The target is sulfurtransferase TusA from Bacillales.

Target sequence: MNIDLQLDAKGLACPMPIVRTKKAIDTLEAGQILEVTVTDKGSLADIPAWANASKNTILSQEVNGEEITFTIQKG

Starting nanobody, numbered sequentially along its chain: QLQLVESGGGLVQAGGSLRLSCTASGSPYVMGWFRQGPGKEREFVAVIFVSDGSPYYVDSVKGRFTISRDNAKNTLYLQMNSLKSEDTAVYYCAATRSISEELGYWGKGTRVTVSS

A model of the two together, with the target as the first chain:
Amino acid sequence: MNIDLQLDAKGLACPMPIVRTKKAIDTLEAGQILEVTVTDKGSLADIPAWANASKNTILSQEVNGEEITFTIQKG
Amino acid sequence: QLQLVESGGGLVQAGGSLRLSCTASGSPYVMGWFRQGPGKEREFVAVIFVSDGSPYYVDSVKGRFTISRDNAKNTLYLQMNSLKSEDTAVYYCAATRSISEELGYWGKGTRVTVSS
Repeated sequence: MNIDLQLDAKGLACPMPIVRTKKAIDTLEAGQILEVTVTDKGSLADIPAWANASKNTILSQEVNGEEITFTIQKG
Repeated sequence: QLQLVESGGGLVQAGGSLRLSCTASGSPYVMGWFRQGPGKEREFVAVIFVSDGSPYYVDSVKGRFTISRDNAKNTLYLQMNSLKSEDTAVYYCAATRSISEELGYWGKGTRVTVSS
């Protein structure tokens, strides 16, 4: 599965990771894949909650040190 | 420049309601509300995207608070219902002018006190 868009949201504090993620995914068509990387620990809860509320699907999330990488499919 | 002026804070009994307003002088891209309670760090409350009116809330206020905007008046609102003592805080309006900027524009704050 190919990533259609990569978003670097490292170093941003809440709510800016969600703000950037929403803007990025709004440029995609249904089924396309966004990869977003953040360092805000609150995003572990916030991005999945936002995705569920906005009808987008979290395909994966990986924690590597301080970085959290989500793969999100546009619904 | 983007200037933000909050109003609507006050003293209210637990279970009561209050509506905050924030008027912007400029063209914000995203607006939101933050709050700082006594002895606590400032925390996110709610944000709204100006382009489509999409809101997002912190879990602790979902179902009780509603963020909205009057585009013609360039005014952000926070309707606070079912208020609790833990909602006591100074509430700040915040905004950015573009997706590439942090929330760099802040109002002076308006105080909300919820008494039991």

All structures and binding outcomes here are computed predictions, not measurements.

## Trial 1: Glu102 to Lys

Would changing the binder's Glu102 to Lys compromise its hold on the target? Unlikely; the predicted hold stays about the same.

Glu102 only grazes the target's Gly11, Leu12, Ala13 and Met16, and lysine makes no consistent contact. Even a charge reversal seems to matter little at so loosely engaged a position. The starting design remains the current lead.

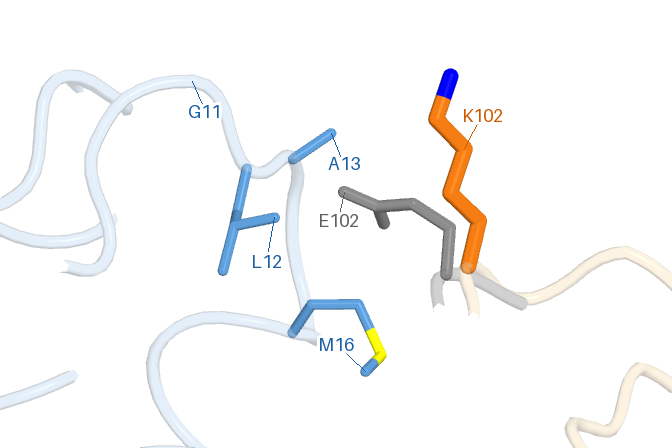
Glu102 to Lys, with the old side chain in gray, the new one in orange and target residues Gly11, Leu12, Ala13 and Met16 in blue. These views use one predicted model apiece and draw its polar contacts as dashes; the text counts only contacts that most of the models share.

## Trial 2: Glu101 to Gln

Is binding preserved, improved or reduced by the mutation Glu101 to Gln? It is predicted to be preserved.

Glutamate brushes the target's Met16 and Arg20, while glutamine brushes only Met16. The acid forms no salt bridge with the arginine, which may be why its charge is dispensable. The mutation is not kept.

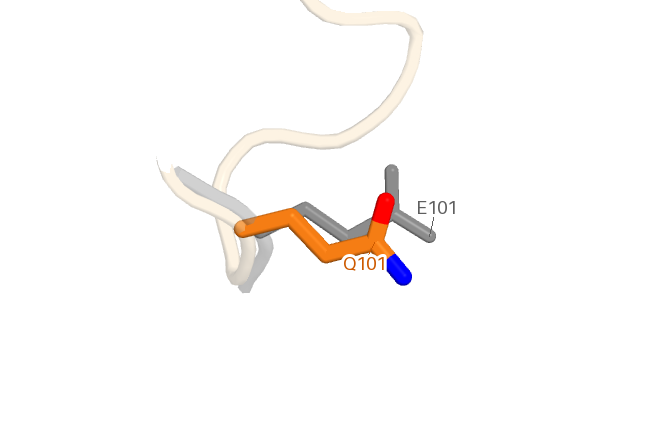
Glu101 to Gln, with no target residue near enough to be drawn.

## Trial 3: Ile99 to Val

Is binding worse or better with Ile99 to Val? Neither; computed binding is essentially unchanged.

Both side chains rest against Val19, Arg20 and Lys23 on a target helix. A backbone hydrogen bond to Arg20 disappears, as does packing between binder Val47 and target Pro15, but the similarly branched valine apparently retains enough contact. Ile99 stays.

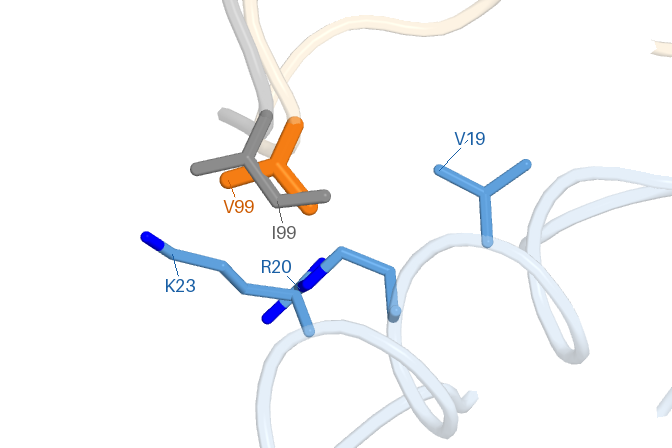
Ile99 to Val beside target residues Val19, Arg20 and Lys23.

## Trial 4: Glu102 to Pro

Does Glu102 to Pro give stronger binding than the current lead? No; modelled binding roughly matches it.

Light contact with the target's Gly11, Leu12, Ala13 and Met16 shrinks to Met16 alone. Proline restricts the backbone, which this loop seems to tolerate without benefit. The current lead stands.

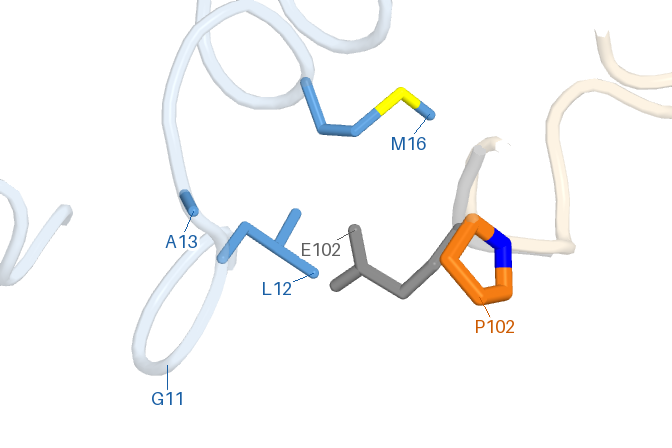
Glu102 to Pro near target residues Gly11, Leu12, Ala13 and Met16.

## Trial 5: Glu102 to Gly

Would Glu102 to Gly loosen the binder's hold? Probably not; the hold is expected to stay much the same.

Of glutamate's faint contacts, glycine retains only the one with target Met16. Together with the lysine and proline results, this suggests that the side chain contributes little in this pose. Glycine is not adopted.

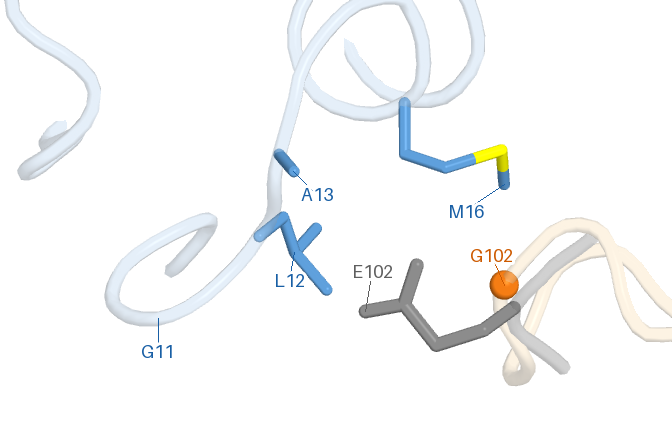
Glu102 to Gly near target residues Gly11, Leu12, Ala13 and Met16.

## Trial 6: Asp52 to Phe

Is binding preserved, improved or reduced following Asp52 to Phe? It is predicted to be reduced.

Asp52 forms a salt bridge with the target's Lys22, although it also lies near the target's like-charged Asp26. With phenylalanine, the binder cannot be placed reliably, so its new contacts are unknown. Losing the salt bridge plausibly costs more than easing the repulsion gains. Asp52 stays.

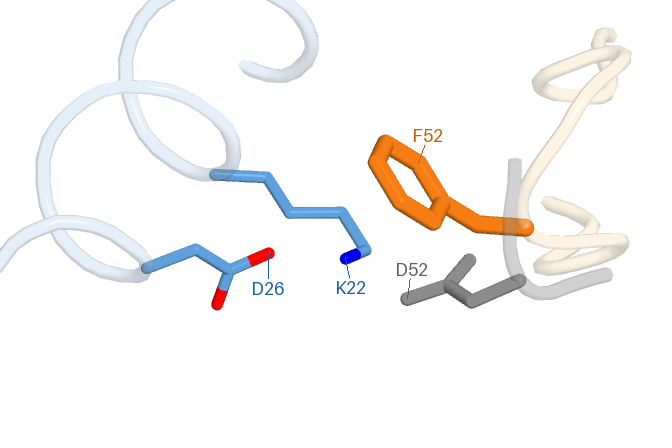
Asp52 to Phe beside target residues Lys22 and Asp26.

## Trial 7: Ser100 to Asp

Is binding worse or better with Ser100 to Asp? Neither; the prediction is about the same.

Ser100 hydrogen-bonds through its backbone to target Arg20. An acid might seem a natural partner for arginine, but aspartate merely grazes it, with neither that bond nor a salt bridge. Serine is retained.

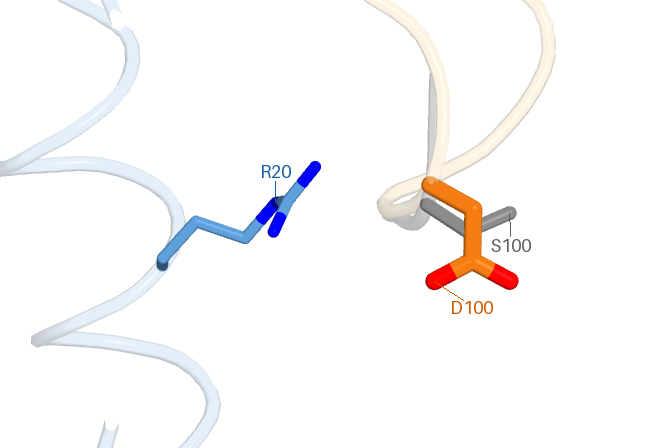
Ser100 to Asp beside target residue Arg20.

## Trial 8: Tyr29 to Phe and Asp52 to Ile

Do Tyr29 to Phe and Asp52 to Ile together strengthen binding? No, predicted binding weakens.

Tyr29 only skims target Lys23, whereas Asp52 pairs with target Lys22. The double mutant yields no dependable pose. As in trial 6, a hydrophobic residue replaces the salt-bridging acid, which is the likelier cause, though an effect from position 29 cannot be excluded. Both mutations are dropped.

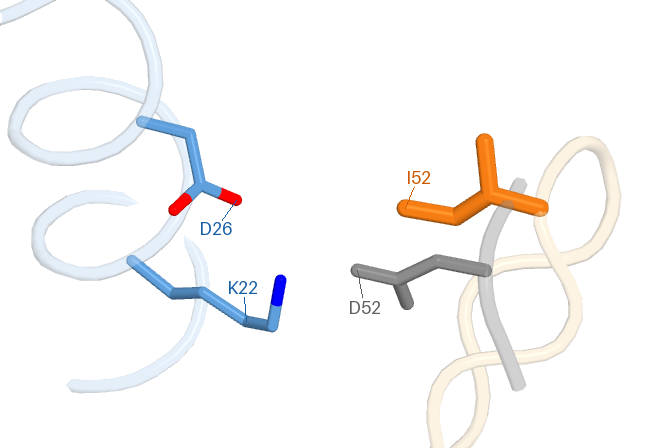
Asp52 to Ile beside target residues Lys22 and Asp26.

## Trial 9: Ser100 to Asp and Leu103 to Phe

Would Ser100 to Asp with Leu103 to Phe compromise the hold? Unlikely; the computed hold is about the same.

This time Asp100 keeps the backbone hydrogen bond to target Arg20. Leu103 lies against the target's Pro15 and Met16, while phenylalanine packs against Met16 alone, so the larger ring appears to find no new partner. Neither mutation is carried forward.

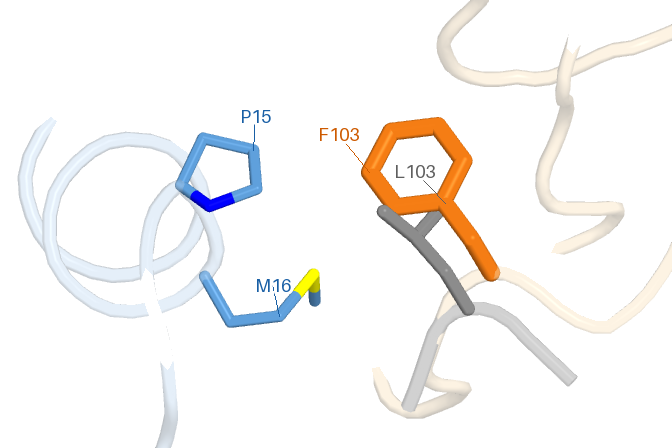
Leu103 to Phe beside target residues Pro15 and Met16.

## Trial 10: Ile99 to Glu

Is binding preserved, improved or reduced after Ile99 to Glu? Preserved, according to the prediction.

Glutamate loses isoleucine's contact with target Val19 but keeps the packing against target Arg20 and Lys23 and the backbone hydrogen bond to Arg20. A negative charge beside these basic residues may offset the lost hydrophobic contact. Ile99 stays.

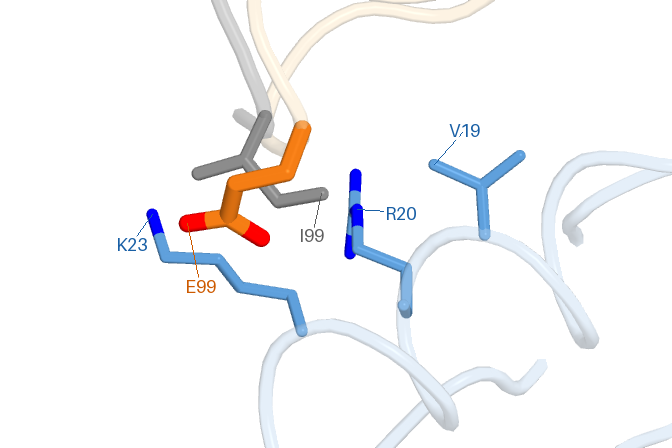
Ile99 to Glu beside target residues Val19, Arg20 and Lys23.

## Trial 11: Leu103 to Tyr

Is binding worse or better with Leu103 to Tyr? It is predicted to be better.

Leucine packs against the target's Pro15 and Met16, whereas tyrosine only brushes its Ala13 and Met16. However, the binder shifts position. Its Tyr29 now meets target Val19, its Phe34 meets target Cys14, and the backbone of its Phe44 hydrogen-bonds to target Asp46. In exchange, Phe44 leaves target Cys14 and Pro15, and binder Val47 also leaves Pro15.

The gain probably comes from this rearrangement. Phenylalanine brings no such gain in trial 9, hinting at a role for the hydroxyl, although a second mutation clouds that comparison. The Tyr103 design becomes the current lead.

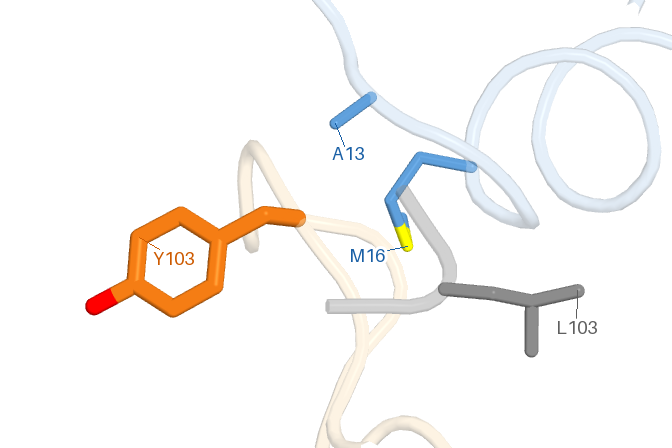
Leu103 to Tyr near target residues Ala13 and Met16, with the old binder superimposed on the new pose.

## Trial 12: Gly104 to Ala

Does Gly104 to Ala bring stronger binding than the current lead? No, modelled binding weakens.

Gly104 lightly touches the target from Ala13 to Met16, and alanine packs against target Pro15. An added contact need not help: the methyl group may crowd this close approach, or the loop may need glycine's backbone freedom. Gly104 stays.

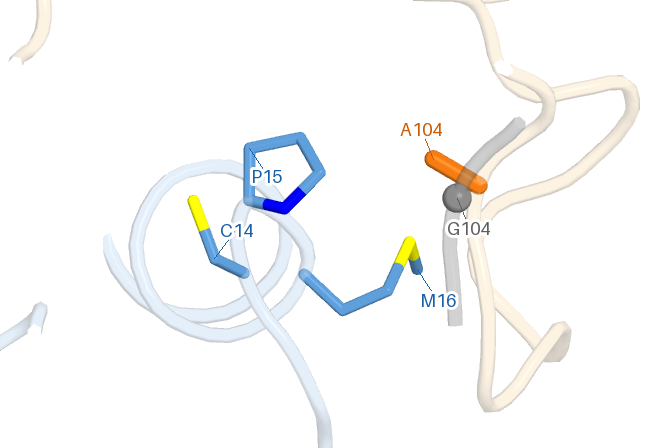
Gly104 to Ala beside target residues Cys14, Pro15 and Met16.

## Trial 13: Ser100 to Val

Would Ser100 to Val weaken the hold? Unlikely; it is predicted to stay about level.

Both residues hydrogen-bond to target Arg20 through the backbone, which may explain why the side chain matters so little, as with aspartate earlier. The current lead keeps serine.

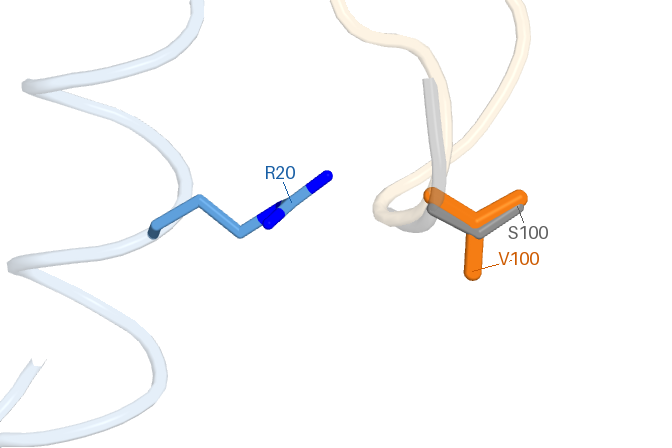
Ser100 to Val beside target residue Arg20.

## Trial 14: Glu101 to Gln

With Tyr103 in place, is binding preserved, improved or reduced by Glu101 to Gln? Computed binding is improved.

Glu101 now makes a backbone hydrogen bond to target Arg20. Glutamine keeps it and also packs against target Met16, a nonpolar neighbor that probably suits a neutral amide better than a charged acid. The same mutation makes little difference in trial 2, so its value seems to depend on the shifted pose. Gln101 joins the current lead.

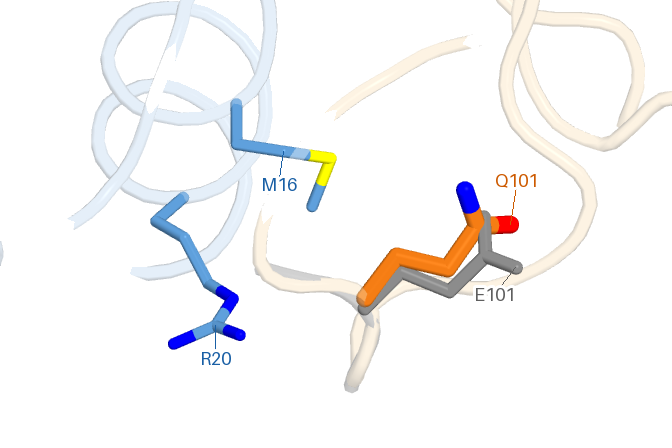
Glu101 to Gln beside target residues Met16 and Arg20.

## Trial 15: Pro28 to Val and Glu102 to Lys

Is binding worse or better with Pro28 to Val and Glu102 to Lys? Better, by prediction.

Position 28 has no lasting target contact before or after. At 102, both residues pack against target Leu12 and share a backbone-to-backbone hydrogen bond with target Ala13. Binder Ser100 even loses its bond to target Arg20. These contacts do not explain the gain, and neither mutation can be credited alone. Both enter the current lead.

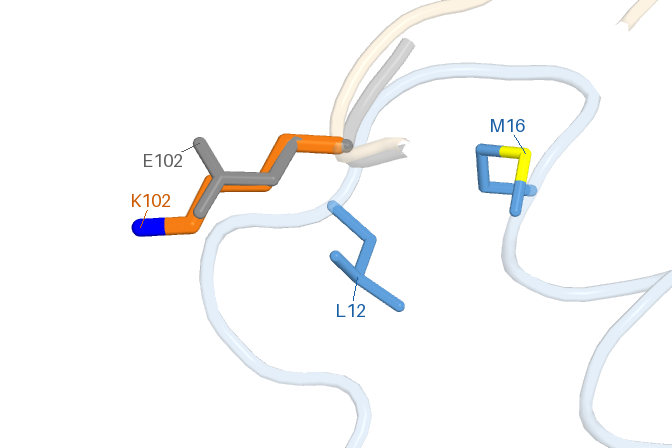
Glu102 to Lys beside target residues Leu12 and Met16.

## Trial 16: Gly104 to Tyr

Does Gly104 to Tyr produce stronger binding than the current lead? No, predicted binding is far weaker.

Glycine skims the target from Ala13 to Met16, but with tyrosine no reliable bound arrangement emerges. Since alanine also hurts, the simplest inference is that there is little room here for a side chain, least of all a ring. Gly104 stays.

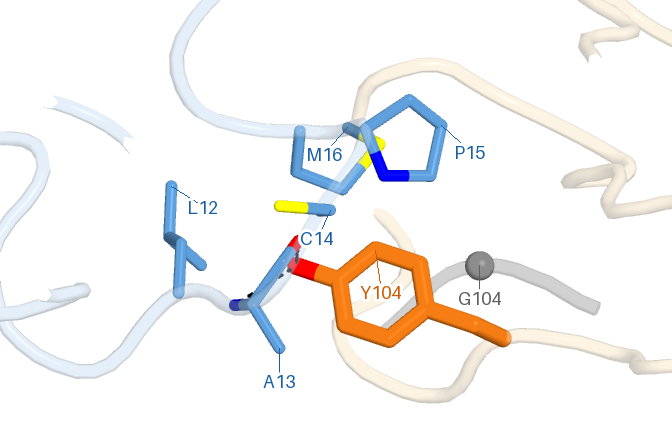
Gly104 to Tyr beside target residues Leu12, Ala13, Cys14, Pro15 and Met16.

## Trial 17: Val30 to Phe

Would Val30 to Phe compromise the binder's hold? Unlikely; the hold is expected to tighten.

Valine packs against target Val19, and phenylalanine reaches target Pro15 as well. Elsewhere, binder Phe34 gains contact with target Ile18, and binder Phe44 with target Ala53. The ring probably covers this hydrophobic patch more fully and helps the neighboring surface settle. Phe30 is kept.

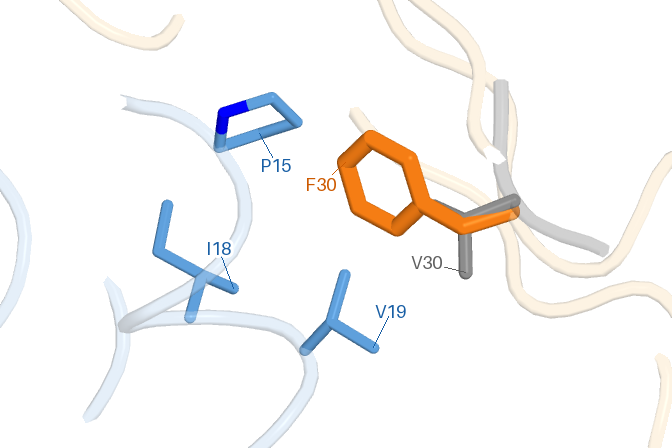
Val30 to Phe beside target residues Pro15, Ile18 and Val19.

## What the predictions favor

The best design comes from trial 17 and is predicted to bind far better than the start, with a confidently modelled interface. It carries Pro28 to Val, Val30 to Phe, Glu101 to Gln, Glu102 to Lys and Leu103 to Tyr.

Final sequence: QLQLVESGGGLVQAGGSLRLSCTASGSVYFMGWFRQGPGKEREFVAVIFVSDGSPYYVDSVKGRFTISRDNAKNTLYLQMNSLKSEDTAVYYCAATRSISQKYGYWGKGTRVTVSS

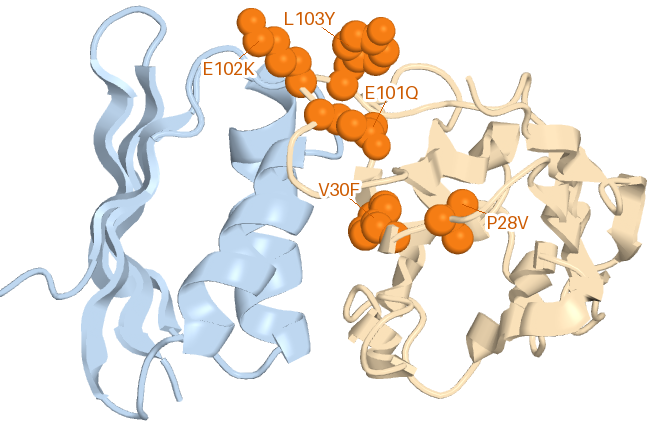
The final complex, with the target in pale blue, the binder in pale orange and side chains that differ from the start as orange spheres.

The predictions favor aromatic cover for the target's hydrophobic Cys14, Pro15, Ile18 and Val19, supplied by the binder's Tyr29, Phe30, Phe34, Phe49 and Trp106. Binder Phe44 and Tyr56 extend the packing to target Trp50 and Ala53, Thr96 meets target Pro15 and Met16, and Asp59 hydrogen-bonds to target Asn52. Most of these positions are never varied, so their roles rest on the modelled structure.

Among the tested binder positions, the predictions favor an acid at 52 facing target Lys22, tyrosine at 103 with its accompanying pose and, in that pose, neutral glutamine at 101 against target Met16. Position 99 accepts several side chains that pack along target Arg20 and Lys23, and position 100 is also tolerant. Lys102 lies against target Leu12 and Ala13, but shows a benefit only when introduced with Val28.

The changes to avoid, by these predictions, are hydrophobic replacements for the binder's Asp52 and added bulk at its Gly104.